Engineer: The target is an AraC family ligand binding domain-containing protein from an unclassified Paenibacillus, possibly just one domain: MKQLFEPVVFEEHQTLVWDYIIYTDDYYKGYYHWHQCCEIMFLHGGQGNVVVNQQMYDIRRGMLFFFQPYQLHRIYSEVSPACPFERSIFYIDPYVAENLLEGFSKRKATIILKLSQN

The starting binder is a 92-residue minibinder: DEDEEEEKKKKASEVADLFLRIVGEFVKKGIKDEKLLLYYLFYYLDAIEYILEGDEEDKKELKKVDKEIDERLSDDLKKIKKIFKEMKDVVK

Modelled complex:
């Protein structure tokens, strides 16, 4: 099993690294990775699965995933022009988050799952 | 109760949509205040947990984050203020 540490680079004075509506329709490589920051992913569309804490979750539109710092996870999506992987991602430095909101890391678990109404 | 669980999922979906509309306004207007965006994200995360689990501690955290947002909001952000008010109404 290949695992990759993929650090997220925060520029000076940058508190948040984020991308709004990332669209992938040709190839999405599913491998285990981890990084030094929190990751929050909003799923807008696609099919596949997320593996975290040795559990597999089928992805659906409207889901939200919260990955803790250094938490190993794998996101796999079967992408094609007919079924693209569409998401928004926020990377948060846990030390910055804790400084802005005391107790942030304690109350954020691994996953919050919900189903889209439409 | 299945109806109660479905209502919670509906509220959570509404809150998620409203949060993403706020993010969309940040992109559209080129707003560079990353700390403000992070506080909206904090509020959203606490709101989802409160809707789904109903913990009193989540409610206290919602008030703290709301205060931080109010202290950072400028009059220039009227649309975002309106969207956030809608979000707070859903959470109640």
């Amino acid at each position: 099993m290949k695992q990759l540490f993929e650090p997220v680079v925060f520029e000076e004075h940058q508190t948040l690294v984020w991308d709004y509506i990332i669209y992938t329709d040709d190839y999405y490589k599913g491998y285990y990775h981890w990084h030094q920051c929190c990751e929050i992913m909003f799923l807008h569309g696609g099919q596949g699965n997320v593996v975290v804490n040795q559990q597999m979750y089928d992805i659906r539109r409207g889901m939200l995933f919260f990955f803790q710092p250094y938490q190993l996870h794998r996101i796999y999506s079967e992408v094609s022009p007919a079924c693209p992987f569409e998401r928004s991602i926020f990377y948060i430095d846990p030390y910055v988050a804790e400084n802005l909101l005391e107790g942030f890391s304690k109350r954020k678990a691994t996953i919050i799952l919900k189903l889209s109404q439409n | 109760d299945e109806d109660e669980e479905e209502e919670k999922k509906k509220k959570a979906s509404e809150v998620a949509d409203l949060f993403l509309r706020i993010v969309g306004e940040f992109v559209k207007k080129g707003i560079k205040d990353e700390k403000l965006l992070l506080y909206y994200l904090f509020y959203y995360l606490d709101a989802i947990e409160y809707i789904l689990e109903g913990d009193e501690e989540d409610k206290k955290e919602l008030k703290k984050v709301d205060k931080e947002i109010d202290e950072r909001l400028s009059d220039d952000l009227k649309k975002i203020k309106k969207i956030f008010k809608e979000m707070k109404d859903v959470v109640k």

Where do they meet?

Analyst: Binder helices 1 and 2 cover a largely hydrophobic strand surface, including target Trp18, Ile40, Phe42, Phe90 and Ile92. Helix 2 also reaches target Leu100, Leu101 and Phe104, beside the positively charged Arg107 and Lys108. All structures here are predicted, and every verdict on binding is computed from them, not measured.

Engineer: The first trial changes binder Ala16 to Ser, in helix 1. The alanine has no steady target contact.

Analyst: The mutation is predicted to be beneficial, and this design becomes the reference. Ser16 only grazes target Leu113 and some packing elsewhere is lost, so the contacts don't explain the gain.

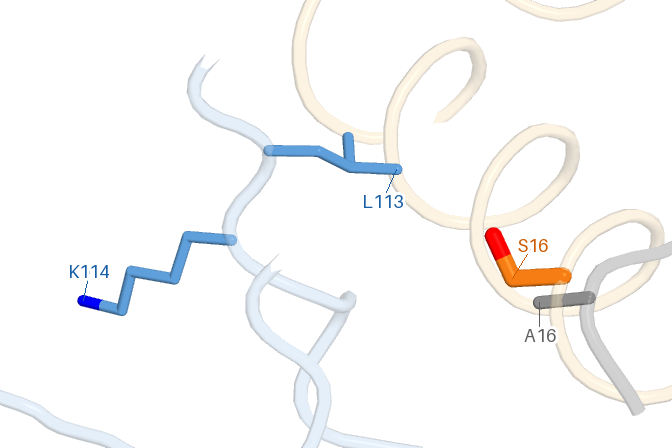
Ala16 to Ser near target Leu113 and Lys114, with the old side chain gray, the new one orange and target residues blue. Only one of the repeated predictions is pictured each time, with dashes for its possible hydrogen bonds; some don't hold up in repeat predictions, and the text doesn't count them.

Engineer: What about Gly24 to Ala with Glu34 to Lys? Gly24 brushes target Tyr20, while Glu34, in helix 2, lightly touches target Gln14, Thr15, Leu16 and Trp18.

Analyst: Together they are predicted to be strongly deleterious. Ala24 packs against Tyr20 and Lys34 hydrogen-bonds to the Leu16 backbone, so added contacts are no guarantee of improvement. Either mutation could be responsible.

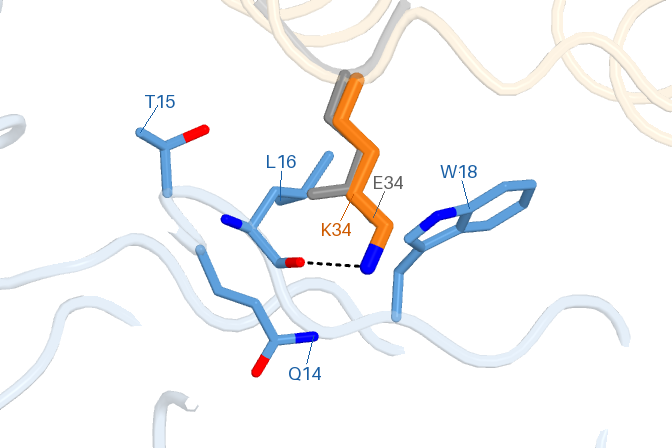
Glu34 to Lys beside target Gln14, Thr15, Leu16 and Trp18.

Engineer: And Glu49 to Gln, in helix 2? The glutamate skims target Arg107, Lys108 and Ile111.

Analyst: That is predicted to be neutral, and the reference stays. Gln49 holds no steady contact, suggesting that the glutamate's loose approach to those positive charges contributes little.

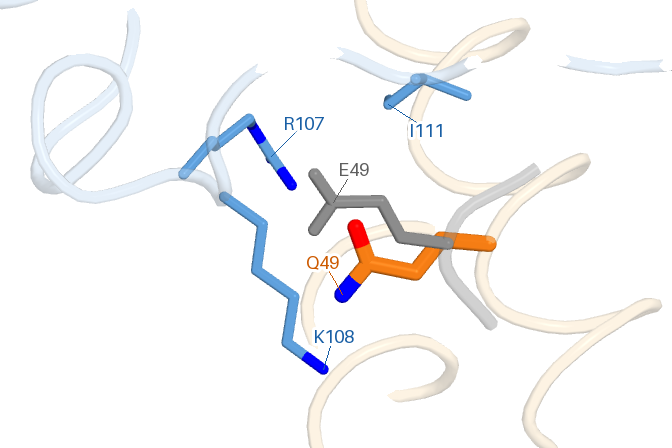
Glu49 to Gln near target Arg107, Lys108 and Ile111.

Engineer: Glu6 to Ser alters the start of helix 1, which just reaches target Ser116.

Analyst: The prediction is neutral, so it isn't kept. Ser6 makes no lasting contact, and the position is probably too peripheral to matter much.

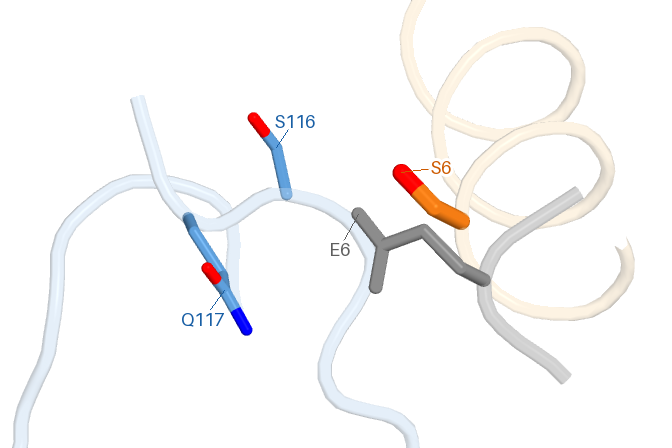
Glu6 to Ser near target Ser116 and Gln117.

Engineer: Consider Ser13 to Gln, Leu37 to Ala, Leu38 to Gln and Glu53 to Trp. On the target, Ser13 rests against Leu115, Leu37 against Leu16 and Trp18, and Leu38 against Ile92, while Glu53 forms a salt bridge with Lys108.

Analyst: This set is predicted to be severely deleterious, with no reliable binding arrangement. Removing both leucines plausibly strips hydrophobic cover from the site, though the other mutations may contribute.

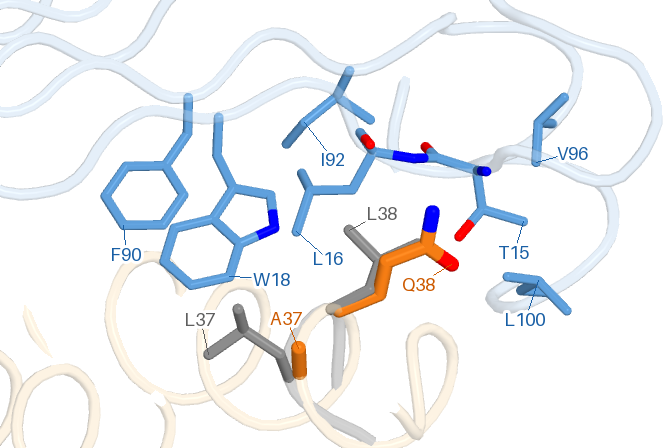
Leu38 to Gln and Leu37 to Ala, overlaid on the reference pose near target Leu16, Trp18 and Ile92.

Engineer: Suppose we combine Glu34 to Tyr with Phe42 to Leu. Glu34 skirts the target's Gln14 loop, and binder Phe42 lies against target Ala97, Leu101 and Phe104.

Analyst: A strongly deleterious result is predicted. Tyr34 packs against target Trp18, while Leu42 keeps Leu101 and Phe104 but loses Ala97. Leucine may underfill that patch, but its effect can't be separated from the tyrosine's.

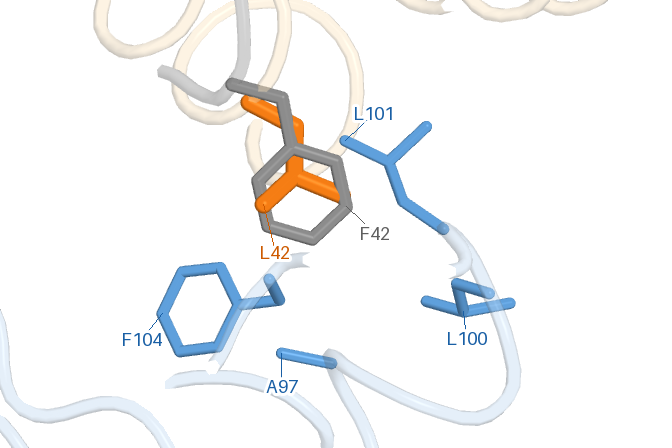
Binder Phe42 to Leu among target Ala97, Leu100, Leu101 and Phe104.

Engineer: How about Glu34 to Met with Glu49 to Gly? These glutamates have only light contacts, around target Trp18 and Arg107 respectively.

Analyst: The pair is predicted to be highly deleterious. Met34 leans on Trp18, Gly49 has no steady partner, and binder Asp46 loses its salt bridge to Arg107. Glycine may loosen helix 2, or position 34 may prefer its acid.

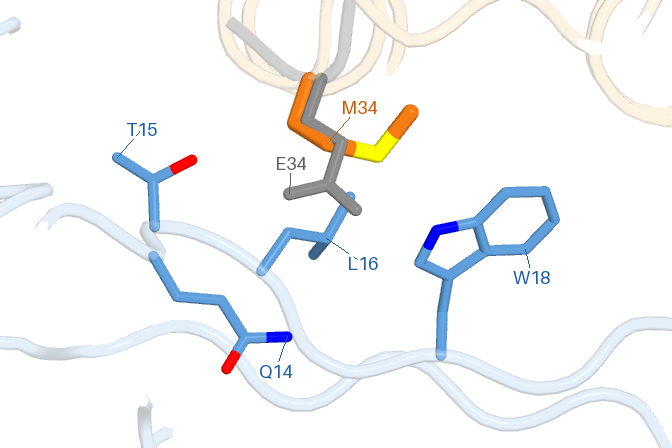
Glu34 to Met beside target Gln14, Thr15, Leu16 and Trp18.

Engineer: Take Glu34 to Arg, Leu41 to Arg, Ile48 to Phe and Glu53 to Thr. Glu34 borders target Thr15, Leu41 sits on target Phe90 and Ile92, Ile48 grazes target Ile111 and Leu113, and Glu53 pairs with target Lys108.

Analyst: These are predicted to be strongly deleterious, leaving the binder's placement uncertain. Arg41 is a likely contributor, since burying a charge among hydrophobic side chains is costly, but it isn't tested alone.

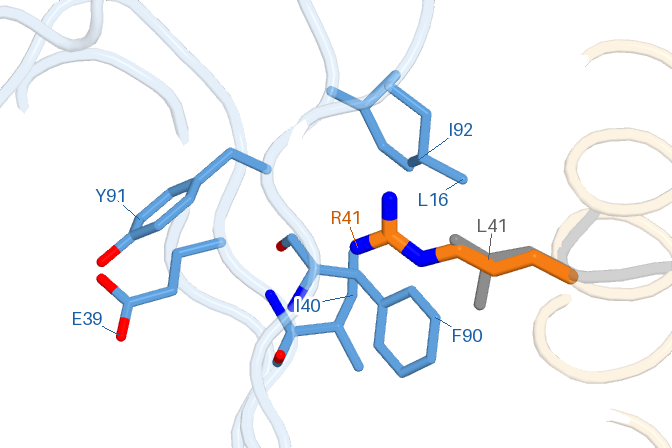
Leu41 to Arg, overlaid on the reference pose near target Ile40, Phe90 and Ile92.

Engineer: What happens with Leu37 to Thr and Tyr44 to Trp? Leu37 covers target Leu16 and Trp18, and Tyr44 meets target Phe42 and Leu64.

Analyst: The predicted effect is heavily deleterious. Thr37 retains only Leu16, Trp44 additionally reaches target Ile40, and the binder shifts. The larger ring may push it aside just as threonine weakens the hold on Trp18.

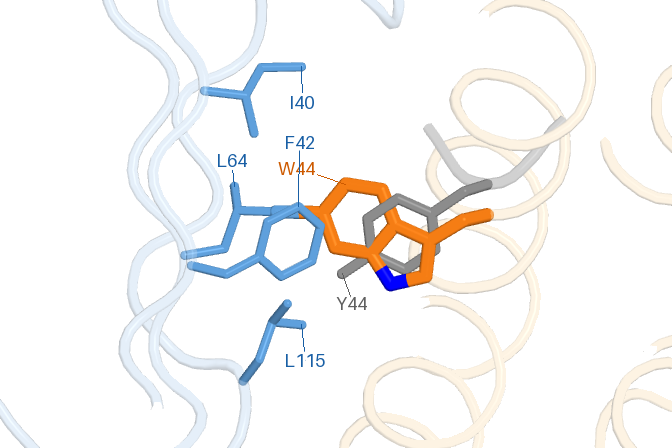
Tyr44 to Trp beside target Ile40, Phe42, Leu64 and Leu115.

Engineer: Now Ser16 to Asn, Glu34 to Arg, Leu45 to Asn and Glu53 to Leu. On the target, Ser16 brushes Leu113, Glu34 brushes the Gln14 loop, Leu45 nestles against Ile40, Phe66 and Phe104, and Glu53 bridges to Lys108.

Analyst: The combination is predicted to be severely deleterious, and no dependable pose emerges. Polar Asn45 probably suits that hydrophobic pocket poorly, although any of the mutations could share the blame.

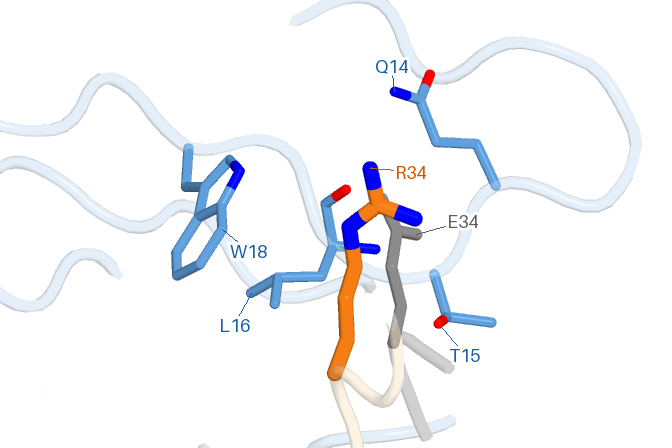
Glu34 to Arg near target Gln14, Thr15, Leu16 and Trp18.

Engineer: And Lys35 to His with Tyr39 to Phe? Lys35 packs against target Leu100, and Tyr39 hydrogen-bonds to that leucine's backbone.

Analyst: They come out neutral in the prediction, leaving the reference unchanged. His35 contacts target Thr15 and Leu100, and Phe39 packs against Leu100. The hydrogen bond appears dispensable, at least with this packing in its place.

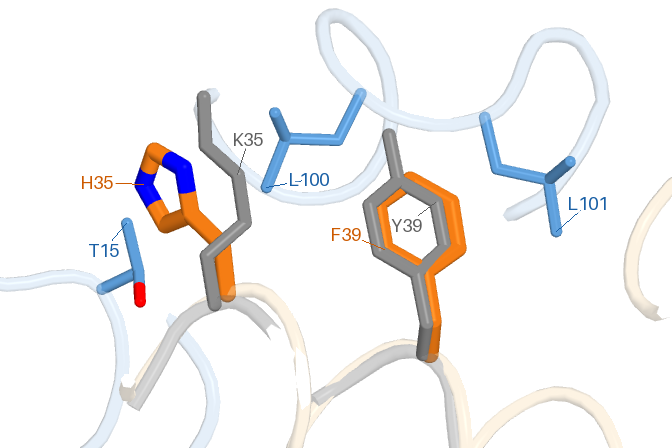
Lys35 to His and Tyr39 to Phe near target Thr15, Leu100 and Leu101.

Engineer: Another trial combines Lys9 to Tyr, Lys10 to Trp, Gly24 to Phe and Tyr39 to Met. The lysines lie loosely near target Ser116, Gly24 skims target Tyr20, and Tyr39 bonds to the backbone of target Leu100.

Analyst: It is predicted to be strongly deleterious, with no trustworthy complex. Phe24 may crowd Tyr20, which would fit the earlier loss involving Ala24, but neither trial isolates that position.

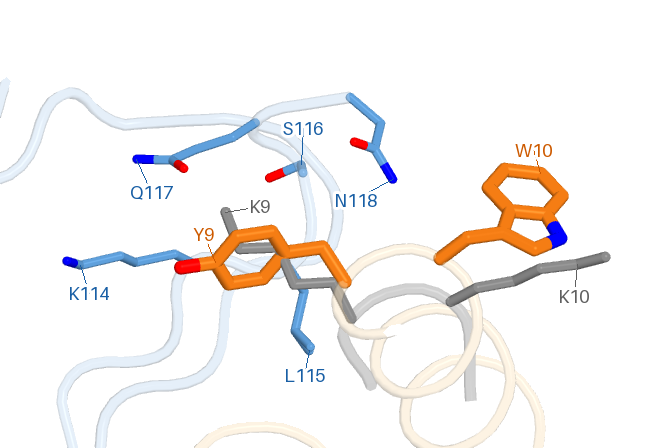
Lys9 to Tyr and Lys10 to Trp beside target Lys114 through Asn118.

Engineer: What of Lys10 to Leu, Leu20 to Phe, Asp46 to Glu and Ile48 to Met? On the target, Lys10 grazes Ser116, Leu20 fits against Phe42 and His44, Asp46 pairs with Arg107, and Ile48 brushes Ile111 and Leu113.

Analyst: Although mostly conservative, the set is predicted to be highly deleterious, and the binder finds no convincing position. Phe20 might be too bulky for the leucine's space, though the cause remains unresolved.

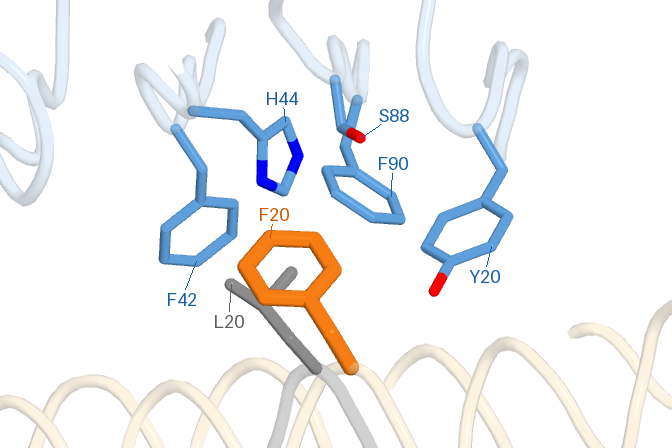
Binder Leu20 to Phe near target Tyr20, Phe42, His44 and Phe90.

Engineer: Take Glu6 to Asp, Leu37 to Ala, Glu53 to Asp and Glu61 to Arg. Glu6 borders target Ser116, Leu37 covers target Leu16 and Trp18, Glu53 bridges to target Lys108, and Glu61, in helix 3, skims target Leu101 and Glu102.

Analyst: The prediction is strongly deleterious. Ala37 keeps only Trp18, neither aspartate has a steady contact, and Arg61 approaches target Arg107. Lost packing, a lost salt bridge and charge repulsion could all contribute.

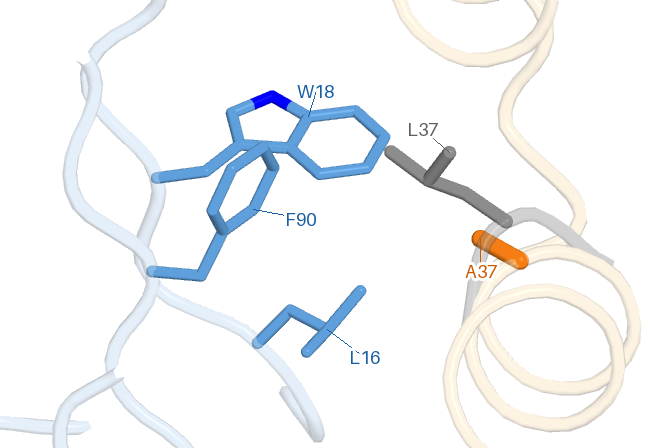
Leu37 to Ala near target Leu16, Trp18 and Phe90.

Engineer: How does Lys9 to Arg fare alone? The lysine lightly touches target Lys114 and Ser116.

Analyst: It is predicted to be neutral and isn't carried forward. Arginine keeps the same charge and glancing contacts, which probably explains the indifference.

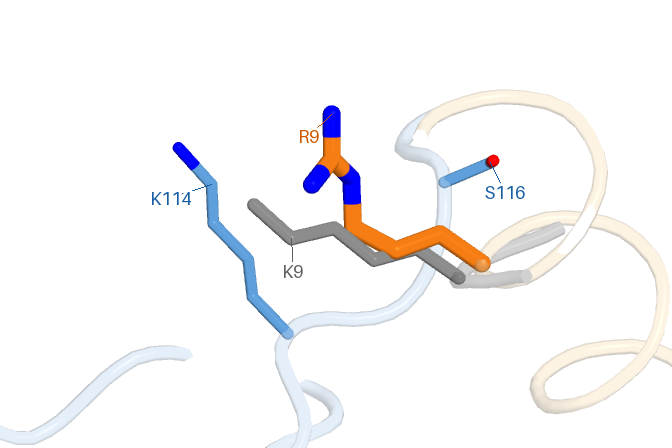
Lys9 to Arg beside target Lys114 and Ser116.

Engineer: Consider Lys9 to Leu, Val23 to Ala, Glu49 to Asp and Glu61 to Lys. Val23 packs against target Trp18, Tyr20 and Phe90. The others make light contacts around target Lys114, Arg107 and Glu102, respectively.

Analyst: The set is predicted to be beneficial, and all four enter the reference. Asp49 forms a salt bridge with Arg107. Ala23 gives up Trp18, which binder Phe26 now contacts. Leu9 still only grazes the target, and Lys61 has no steady partner. The bridge or the repacking may help, but no single mutation can take the credit.

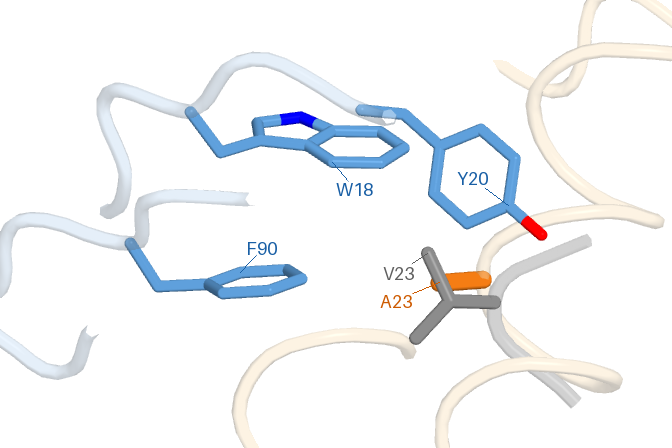
Val23 to Ala beside target Trp18, Tyr20 and Phe90.

Engineer: What about Tyr44 to Ala with Asp46 to Phe? Tyr44 rests on target Phe42 and Leu64, and Asp46 forms a salt bridge with target Arg107.

Analyst: This pair is predicted to be beneficial, and both join the reference. Phe46 packs against target Leu101 and Phe104. Ala44 has no steady contact, but binder Leu41 now reaches target Phe42. Covering the hydrophobic patch may outweigh an exposed salt bridge, and less bulk at 44 may ease the fit. Their separate contributions are unknown.

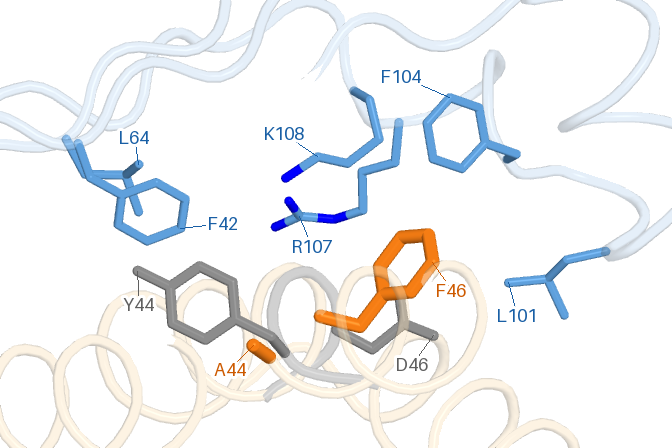
Asp46 to Phe and Tyr44 to Ala near target Phe42, Leu64, Leu101, Phe104 and Arg107.

Engineer: And Leu37 to Glu, where the leucine lies against target Leu16 and Trp18?

Analyst: That is predicted to be deleterious, so Leu37 stays. Glu37 keeps Leu16 but loses Trp18, and new packing by its neighbors doesn't compensate. With the alanine and threonine variants, this suggests the spot needs a sizeable hydrophobic side chain.

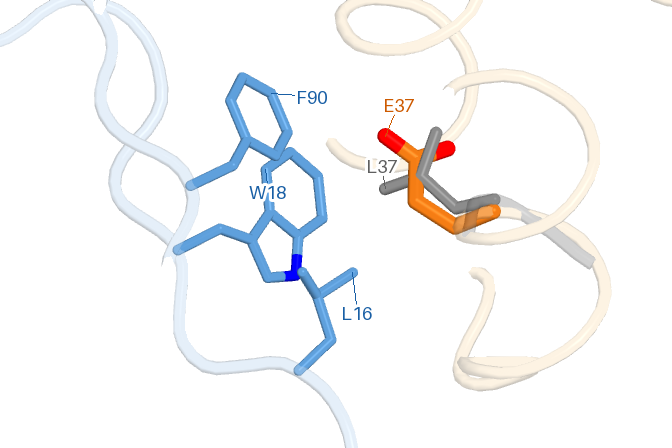
Leu37 to Glu near target Leu16, Trp18 and Phe90.

Engineer: Which design is best overall?

Analyst: The one carrying Leu9, Ser16, Ala23, Ala44, Phe46, Asp49 and Lys61. It is predicted to be far better than the start, with a confidently modelled interface: DEDEEEEKLKKASEVSDLFLRIAGEFVKKGIKDEKLLLYYLFYALFAIDYILEGDEEDKKKLKKVDKEIDERLSDDLKKIKKIFKEMKDVVK

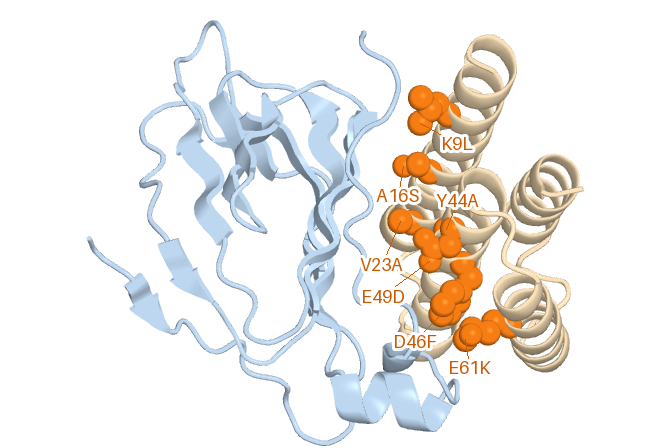
The final complex, target pale blue and binder pale orange, with side chains that differ from the start as orange spheres.

Engineer: So what does this target want from a binder?

Analyst: The predictions favor broad hydrophobic coverage. In helix 1, binder Phe19 and Leu20 cover target Phe42, while Ala23 and Val27 meet target Tyr20. In helix 2, leucines at 37, 38, 41 and 45 cover target Leu16, Trp18, Ile92, Phe90, Ile40 and Phe66. Phenylalanines at binder 42 and 46 suit target Leu101 and Phe104, and alanine suffices at 44 alongside Phe46. Binder positions 6, 9 and 49 tolerate some variation.

The predictions disfavor polar or charged replacements for those leucines, with the clearest evidence at 37. They also lean against extra bulk at binder 20, 24 and 44 and against replacing Glu34, although those warnings rest entirely on combined mutations.